Researcher: The target is a cupin from Pseudomonadota: MVGPSQFFTGDVRIDPVWPADSGISASGSFVTFEPGARSAWHTHPAGQQLVVTSGVGLTQQWGGLIQEVRPGDVVWCPPGIKHWHGAAPTTSMTHLAVTATAEGKNVHWLEKVTDEQYSGPRAK

The starting design is a 90-residue minibinder: MSEKKYKMKKFLVKFEVDGVVYEFEMKIVIADEEEMKRMIKEDPKIREIMVMAIVFAVVAAELGLEKAREKLISIDYSKIRVISAEEIKQ

Structure prediction before any mutation:
Amino acid sequence: MVGPSQFFTGDVRIDPVWPADSGISASGSFVTFEPGARSAWHTHPAGQQLVVTSGVGLTQQWGGLIQEVRPGDVVWCPPGIKHWHGAAPTTSMTHLAVTATAEGKNVHWLEKVTDEQYSGPRAK
Amino acid sequence: MSEKKYKMKKFLVKFEVDGVVYEFEMKIVIADEEEMKRMIKEDPKIREIMVMAIVFAVVAAELGLEKAREKLISIDYSKIRVISAEEIKQ
């Protein structure tokens, strides 16, 4: 699946692996971001974890520094934390997204990440 | 400077799948450590999500990404048992 341009900047591919259901309340999908691509700002009402499998990723919580992430890193984002994630400017990034569902919802999309925000200061 | 930074912690995780025990070190990048601790205590779904991510990381490390993808599709996650998850301090 192609990531909808409403909620992603740049080229993004979403490959579902398993759905949330009555036995497992979280879904899993691989998400591949091409260089410079990223999600919009968003929250997860029941949280999300990302397992980086290839490339160099970037993630940022609102009001914070951009954090670089690499294969093998697990990013834990608690419920209600406004954040985004995507690829670095020069390499793609793939992660598994494990996203829990609360009351039939697993994401609340917000505004797109501007180029200025994407190029903001990074954690050392 | 920004007021918020991710915290990085290493954990030694033990879990069982189909009678086989796995042990794996992982680095977790944590958006809000105090909120994470509170939520793990209060909400079993959060623990379930963490377990699934950990299982994938271990399976991918042992089998390589392509075979891990195939295996993850076939796993009944309700039958995975977490034995322990202990922070490794330097």

Where does it sit?

Modeller: All the structures and changes in binding here are computed, and none is measured. The binder's second strand pairs with the target's backbone at Val74 and Trp76. Its second helix lies across a target sheet, where polar Gln49 sits among hydrophobic residues such as Phe30, Val51, Leu96 and Val98. Each mutant is compared with the incumbent, the best design so far, and its replacements are kept only if it ranks better.

Researcher: What does p.Asp32Leu + p.Tyr77Leu do?

Modeller: It comes out far behind in the prediction. Both are binder loop positions: Asp32 grazes the target's Trp76 and Pro78, and Tyr77 rests against its Ile24. With the leucines, the binder cannot be placed reliably, so there are no new contacts to show whether losing the charge, the ring or both is responsible.

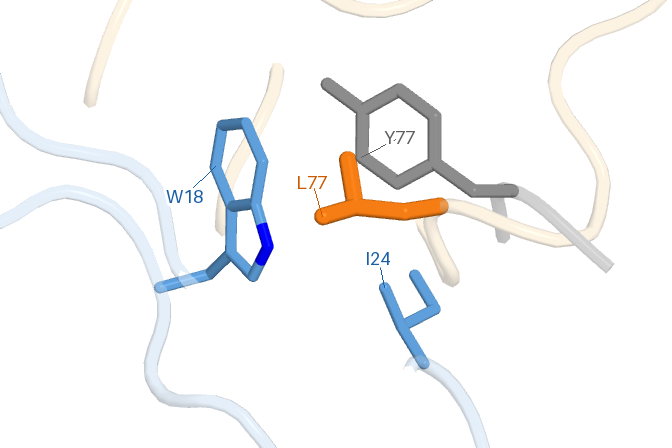
The p.Tyr77Leu replacement near target Trp18 and Ile24, with the old side chain gray, the new one orange and target residues blue. Only one of the repeated predictions is pictured each time, with dashes for its possible hydrogen bonds; only those that persist from model to model count as bonds in the text.

Researcher: And p.Ile49Leu, in the second helix?

Modeller: The ranking is about the same. Binder Ile49 touches target Ala26, Gln49, Val98 and Ala100, and its backbone hydrogen-bonds to that glutamine. Leucine, equal in size but differently branched, keeps only the Ala26 contact, which suggests that isoleucine's wider reach brings little net benefit.

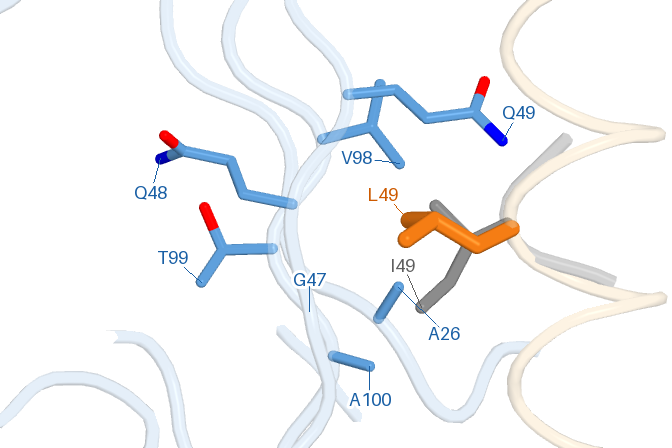
The p.Ile49Leu replacement with target Ala26, Gln49, Val98 and Ala100.

Researcher: How does p.Ile28Lys + p.Phe56Gly fare?

Modeller: It is predicted to be neutral. On the binder's second strand, Ile28 only brushes target Val74, whereas lysine forms a salt bridge with target Asp73 and a hydrogen bond to the backbone of Glu68. In the second helix, glycine gives up most of Phe56's packing against target Phe30, Val51, Thr53 and Leu96. A gain may offset a loss, but the binder also shifts position, so the effects are hard to separate.

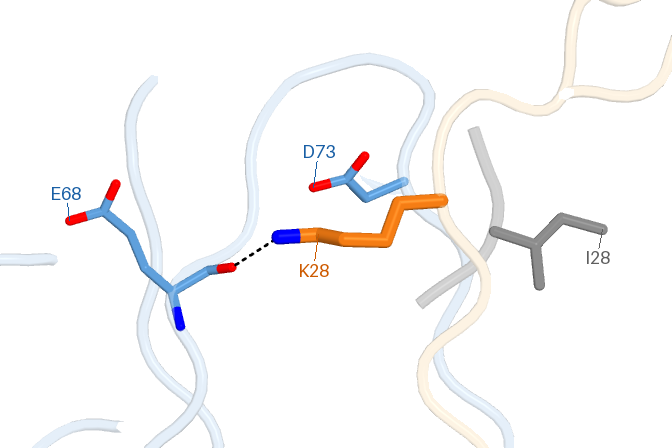
The p.Ile28Lys replacement by target Glu68 and Asp73, with the old binder laid onto the new pose.

Researcher: What about p.Met26Tyr + p.Glu48Tyr?

Modeller: That mutant ranks worse. Binder position 26, on the second strand, touches target Val74 either way. In the second helix, Glu48 skims target Gly23, while tyrosine lies against target Ile24 and Ala26. Elsewhere some packing is gained, though binder Leu65 leaves target Phe30. These contacts don't clearly explain the decline, and neither tyrosine can be singled out.

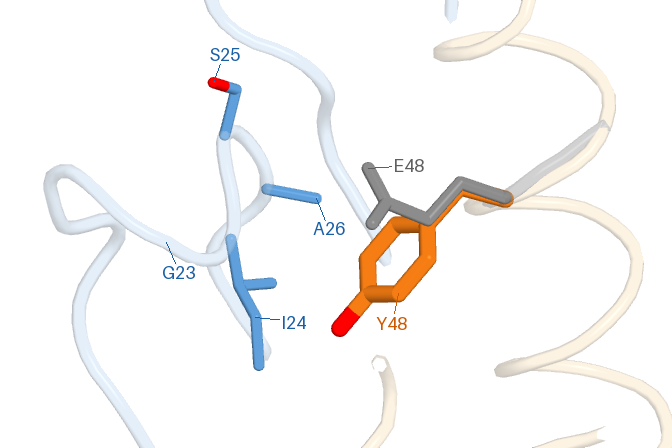
The p.Glu48Tyr replacement beside target Gly23, Ile24, Ser25 and Ala26.

Researcher: What happens with p.Ile49Phe?

Modeller: It comes out roughly level. The ring keeps isoleucine's contacts and also reaches target Gly47, Gln48 and Thr99. Leucine touches less and phenylalanine more, yet they rank alike, so the extent of hydrophobic packing here seems to matter little.

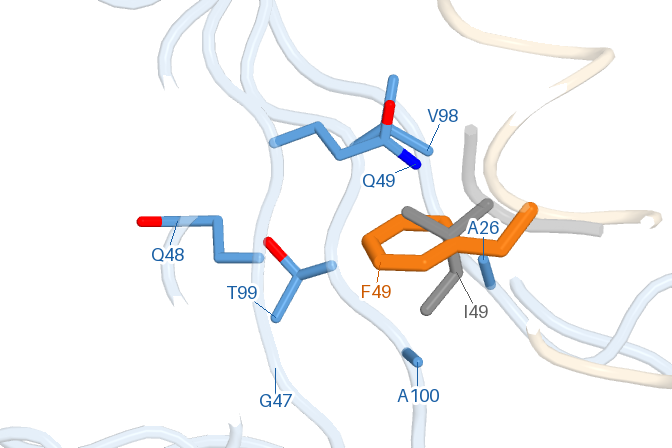
The p.Ile49Phe replacement with target Ala26, Gly47 to Gln49, and Val98 to Ala100.

Researcher: And p.Lys27Val, on the second strand?

Modeller: This is predicted to be harmless, but no help. Valine loses lysine's salt bridge to target Asp73 and keeps the backbone hydrogen bond with target Val74. Valine suits strands well, and the pairing probably matters more here than the charge.

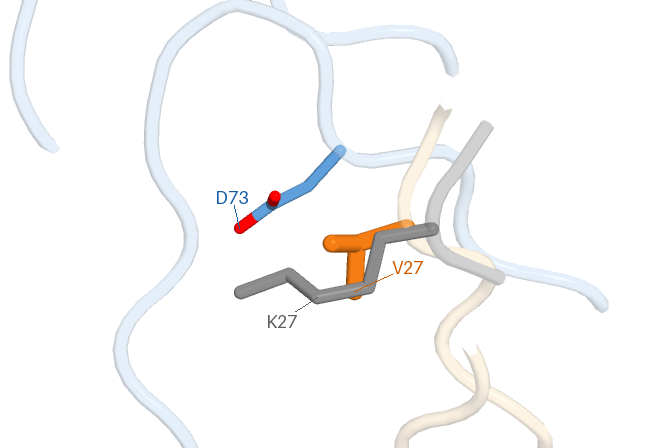
The p.Lys27Val replacement next to target Asp73.

Researcher: What does p.Ile49Ser give?

Modeller: The modelled interface improves, and this mutant becomes the incumbent. Serine gives up isoleucine's packing with target Ala26, Val98 and Ala100, and its side chain hydrogen-bonds to target Gln49. A small hydroxyl may be a better neighbour for that amide than a hydrocarbon is. Further off, binder Leu72 gains contact with target Leu96, while binder Leu65 and Tyr77 part from target Phe30 and Ile24, respectively.

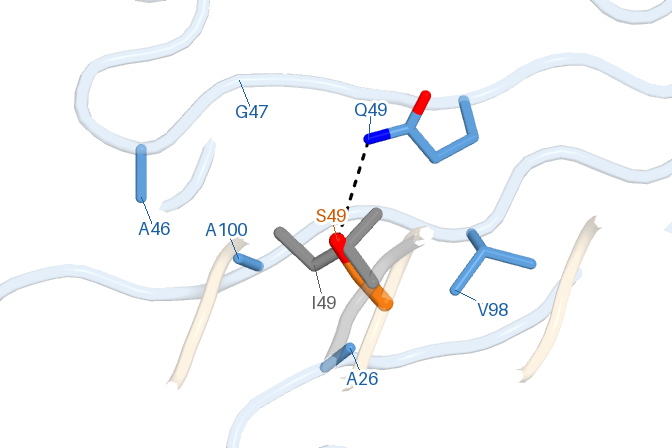
The p.Ile49Ser replacement among target Ala26, Gln49, Val98 and Ala100.

Researcher: With Ser49 in place, how does p.Met8Asn compare?

Modeller: It ranks about the same. Met8, on the binder's first strand, leans on target Gln67, and asparagine hydrogen-bonds to the same residue. Glutamine offers both a short hydrocarbon stretch and a polar tip, so either kind of contact may serve.

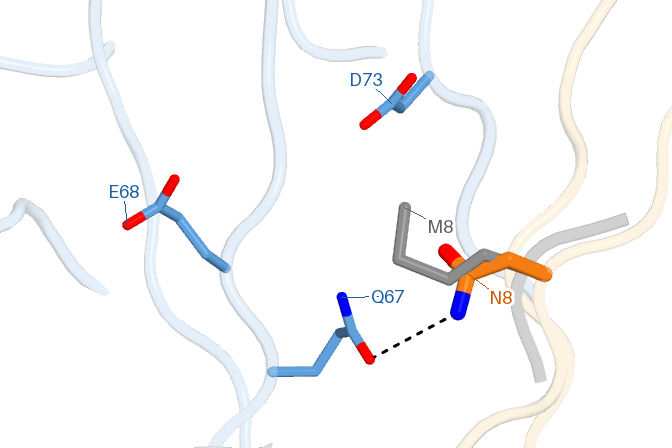
The p.Met8Asn replacement near target Gln67, Glu68 and Asp73.

Researcher: And p.Met8Tyr + p.Leu72Lys?

Modeller: That pair is predicted to be strongly deleterious. In the incumbent, binder Met8 meets target Gln67, and Leu72, in the third helix, nestles against target Trp18, Phe30 and Leu96. The mutant has no trustworthy placement on the target. A charge facing that hydrophobic patch could be costly, but so could a bulky ring at position 8.

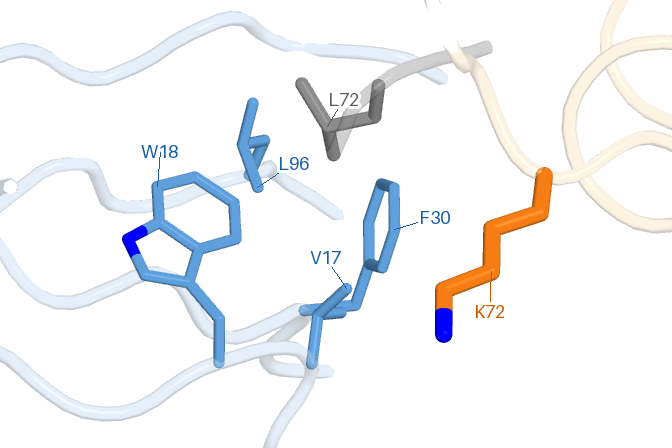
The p.Leu72Lys replacement by target Val17, Trp18, Phe30 and Leu96, with the mutant laid onto the earlier design's pose.

Researcher: How about p.Ser49Trp?

Modeller: The modelled interface deteriorates. Tryptophan covers target Ala26, Val98 and Ala100 but loses serine's hydrogen bond to Gln49. Binder Phe56 also trades target Val51 and Thr53 for Trp18. Taken with isoleucine, leucine and phenylalanine, this suggests that a small polar side chain suits the position better than hydrophobic bulk.

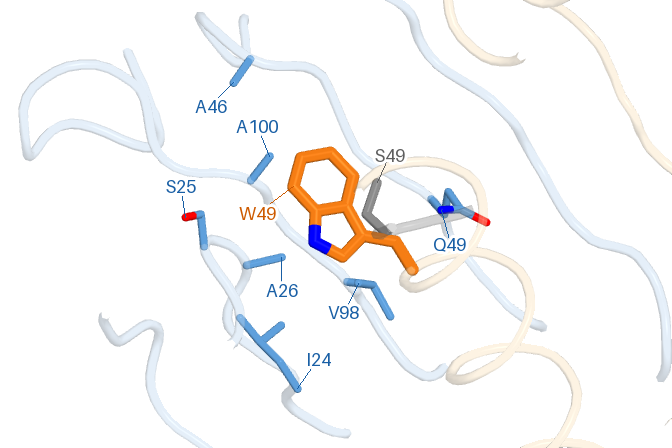
The p.Ser49Trp replacement with target Ala26, Gln49, Val98 and Ala100.

Researcher: Where does p.Met50Asp + p.Ala53Ile come out?

Modeller: Behind the incumbent in the prediction. Both positions are in the binder's second helix. Met50 lies against target Gln49 and Trp76; aspartate still touches the tryptophan and hydrogen-bonds to the glutamine. Isoleucine keeps Ala53's contact with target Gln49 and adds Val98, while binder Phe56 slips off target Val51 and Thr53. Partly burying a charge, or crowding the helix against the sheet, may outweigh the new contacts.

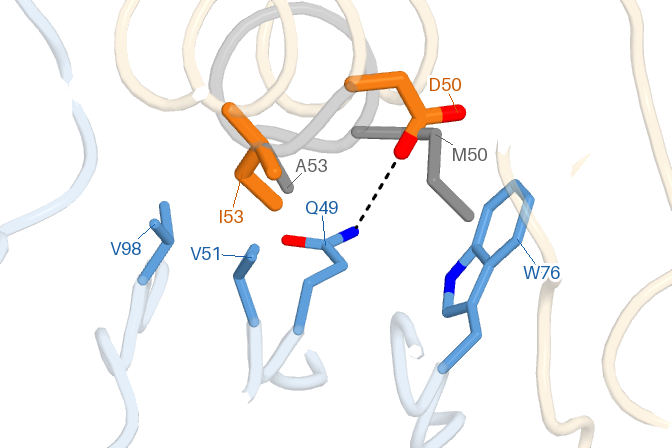
The p.Met50Asp + p.Ala53Ile replacements with target Gln49, Val51, Trp76 and Val98.

Researcher: What is the effect of p.Ile28Phe + p.Leu72Arg?

Modeller: The ranking hardly moves. Binder Phe28 settles against target Val74, which isoleucine only brushes, while Arg72 has no lasting contact in place of leucine's with target Trp18, Phe30 and Leu96. The two could be cancelling out. At least in this combination a positive charge at 72 is tolerated, which cautions against blaming the earlier lysine alone.

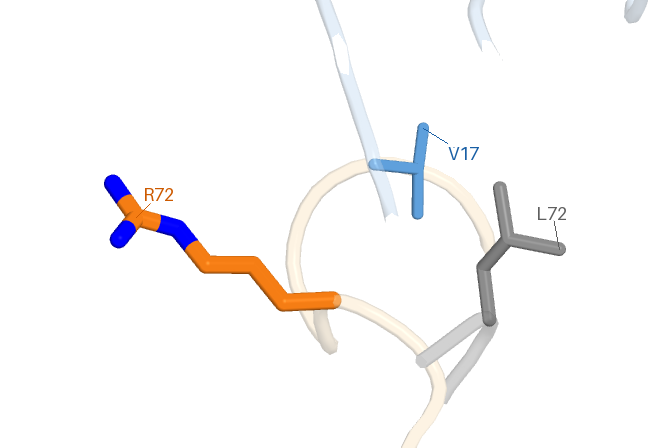
The p.Leu72Arg replacement near target Val17, with the old binder laid onto the new pose.

Researcher: And p.Met8His + p.Val29Met?

Modeller: Together they are predicted to be harmful. Histidine swaps methionine's packing for a hydrogen bond to target Gln67, much as the neutral asparagine does. Binder position 29 keeps its backbone pairing with target Val74 and Trp76, but methionine leaves Val75 and reaches Gln67 and Asp73. Losing a strand-favoring valine is a plausible cost, though no mutant isolates it.

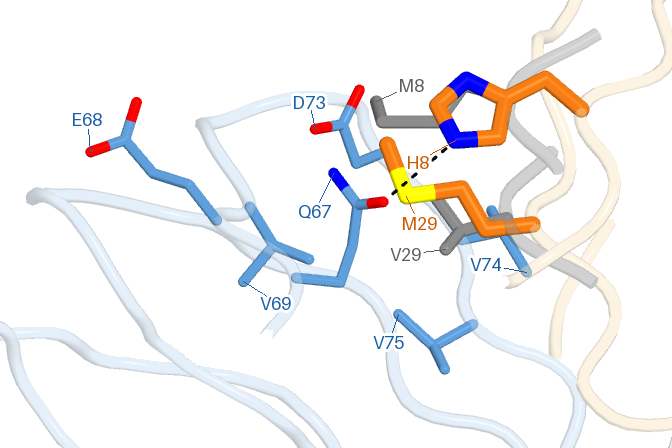
The p.Met8His + p.Val29Met replacements with target Gln67, Val69, Asp73 and Val75.

Researcher: What about p.Glu35Val, in the first helix?

Modeller: It ranks worse. Glutamate just skims target Trp76, and valine makes similarly faint contact with Trp76 and Pro78. Binder Leu72 also loses target Leu96, but the local contacts explain little. Valine's lower preference for helices, or the lost charge, might contribute.

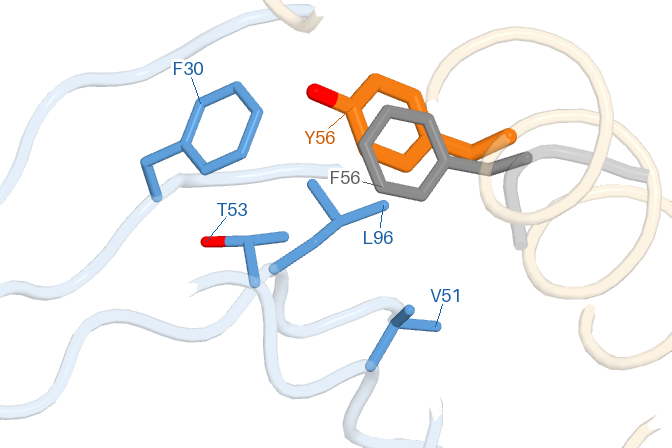
The p.Glu35Val replacement beside target Trp76 and Pro78.

Researcher: How does p.Glu48Tyr + p.Phe56Tyr do?

Modeller: This mutant comes out behind in the prediction. Binder Tyr48 rests on target Ile24, in a loop that glutamate only grazes. Binder Tyr56 keeps target Phe30 and Leu96 but loses Val51 and Thr53, perhaps because its hydroxyl fits poorly there. Both mutants containing Tyr48 rank worse, which makes it suspect, although each carries another replacement.

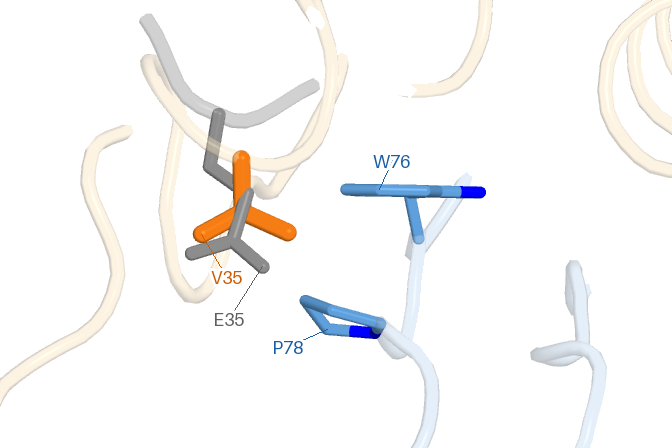
The p.Phe56Tyr replacement with target Phe30, Val51, Thr53 and Leu96.

Researcher: And p.Phe56Ala?

Modeller: It is predicted to be neutral. Of the ring's contacts with target Phe30, Val51, Thr53 and Leu96, alanine retains only a light touch on Leu96. Binder Met52, Ala53 and Ala57 gain contacts with target Ala26, Val98 and Val51, respectively, so the helix may settle to compensate. As in the glycine mutant, the ring appears dispensable.

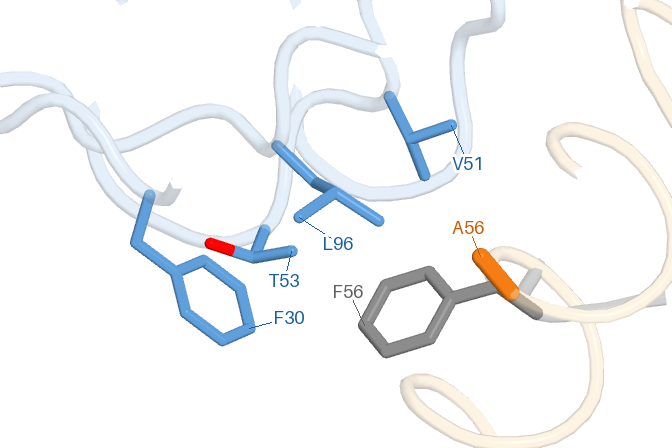
The p.Phe56Ala replacement with target Phe30, Val51, Thr53 and Leu96.

Researcher: What happens with p.Phe24Gln + p.Met50Thr?

Modeller: It ranks far better and becomes the incumbent. Binder position 24, on the second strand, has no persistent target contact before or after. At 50, methionine's packing with target Gln49 and Trp76 gives way to a threonine that both touches and hydrogen-bonds to Trp76, while its backbone bonds to Gln49. Binder Ile28 and Ile54 now meet target Val74, and binder Ala57 meets target Val51, although Lys27 loses its salt bridge to target Asp73. A compact, uncharged polar residue may let the helix sit closer without the cost of burying aspartate. Gln24 could also act through the binder's fold, so the credit belongs to the pair.

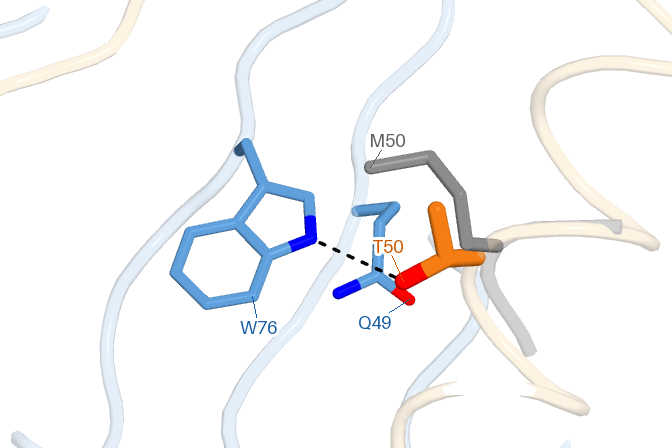
The p.Met50Thr replacement with target Gln49 and Trp76.

Researcher: Which design ranks best overall?

Modeller: The one carrying p.Phe24Gln + p.Ile49Ser + p.Met50Thr, which comes out far ahead of the start and has a confidently predicted interface: MSEKKYKMKKFLVKFEVDGVVYEQEMKIVIADEEEMKRMIKEDPKIRESTVMAIVFAVVAAELGLEKAREKLISIDYSKIRVISAEEIKQ

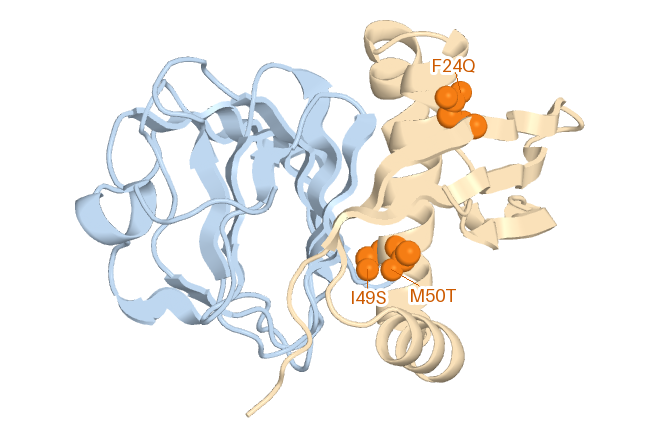
The whole final complex, with the target pale blue, the binder pale orange and side chains that differ from the start as orange spheres.

Researcher: So what does this target want from a binder?

Modeller: The predictions favor a paired strand beside a closely fitting helix. Binder positions 27 and 29 supply backbone hydrogen bonds to target Val74 and Trp76. Valine is the safer choice at 29, and the charge at 27 is optional. In the helix, the preference is for small, uncharged hydrogen-bonding side chains facing target Gln49 and Trp76: serine at 49, and threonine at 50, the latter supported only together with Gln24.

Hydrophobic contacts surround that polar centre in the best model. Binder Met36, Met39 and Ile46 gather around target Trp76, while binder Met52, Phe56 and Leu72 cover the patch that includes target Trp18, Phe30 and Leu96. Not every contact is needed, since alanine serves at 56 and asparagine at 8.

The predictions disfavor tryptophan at binder position 49 and valine at 35. With less certainty, because they come in pairs, they also argue against Tyr48, Met29, Asp50 with Ile53, Leu32 with Leu77, and Tyr8 with Lys72. On this surface, matching the target's polar groups appears to count for more than adding bulk.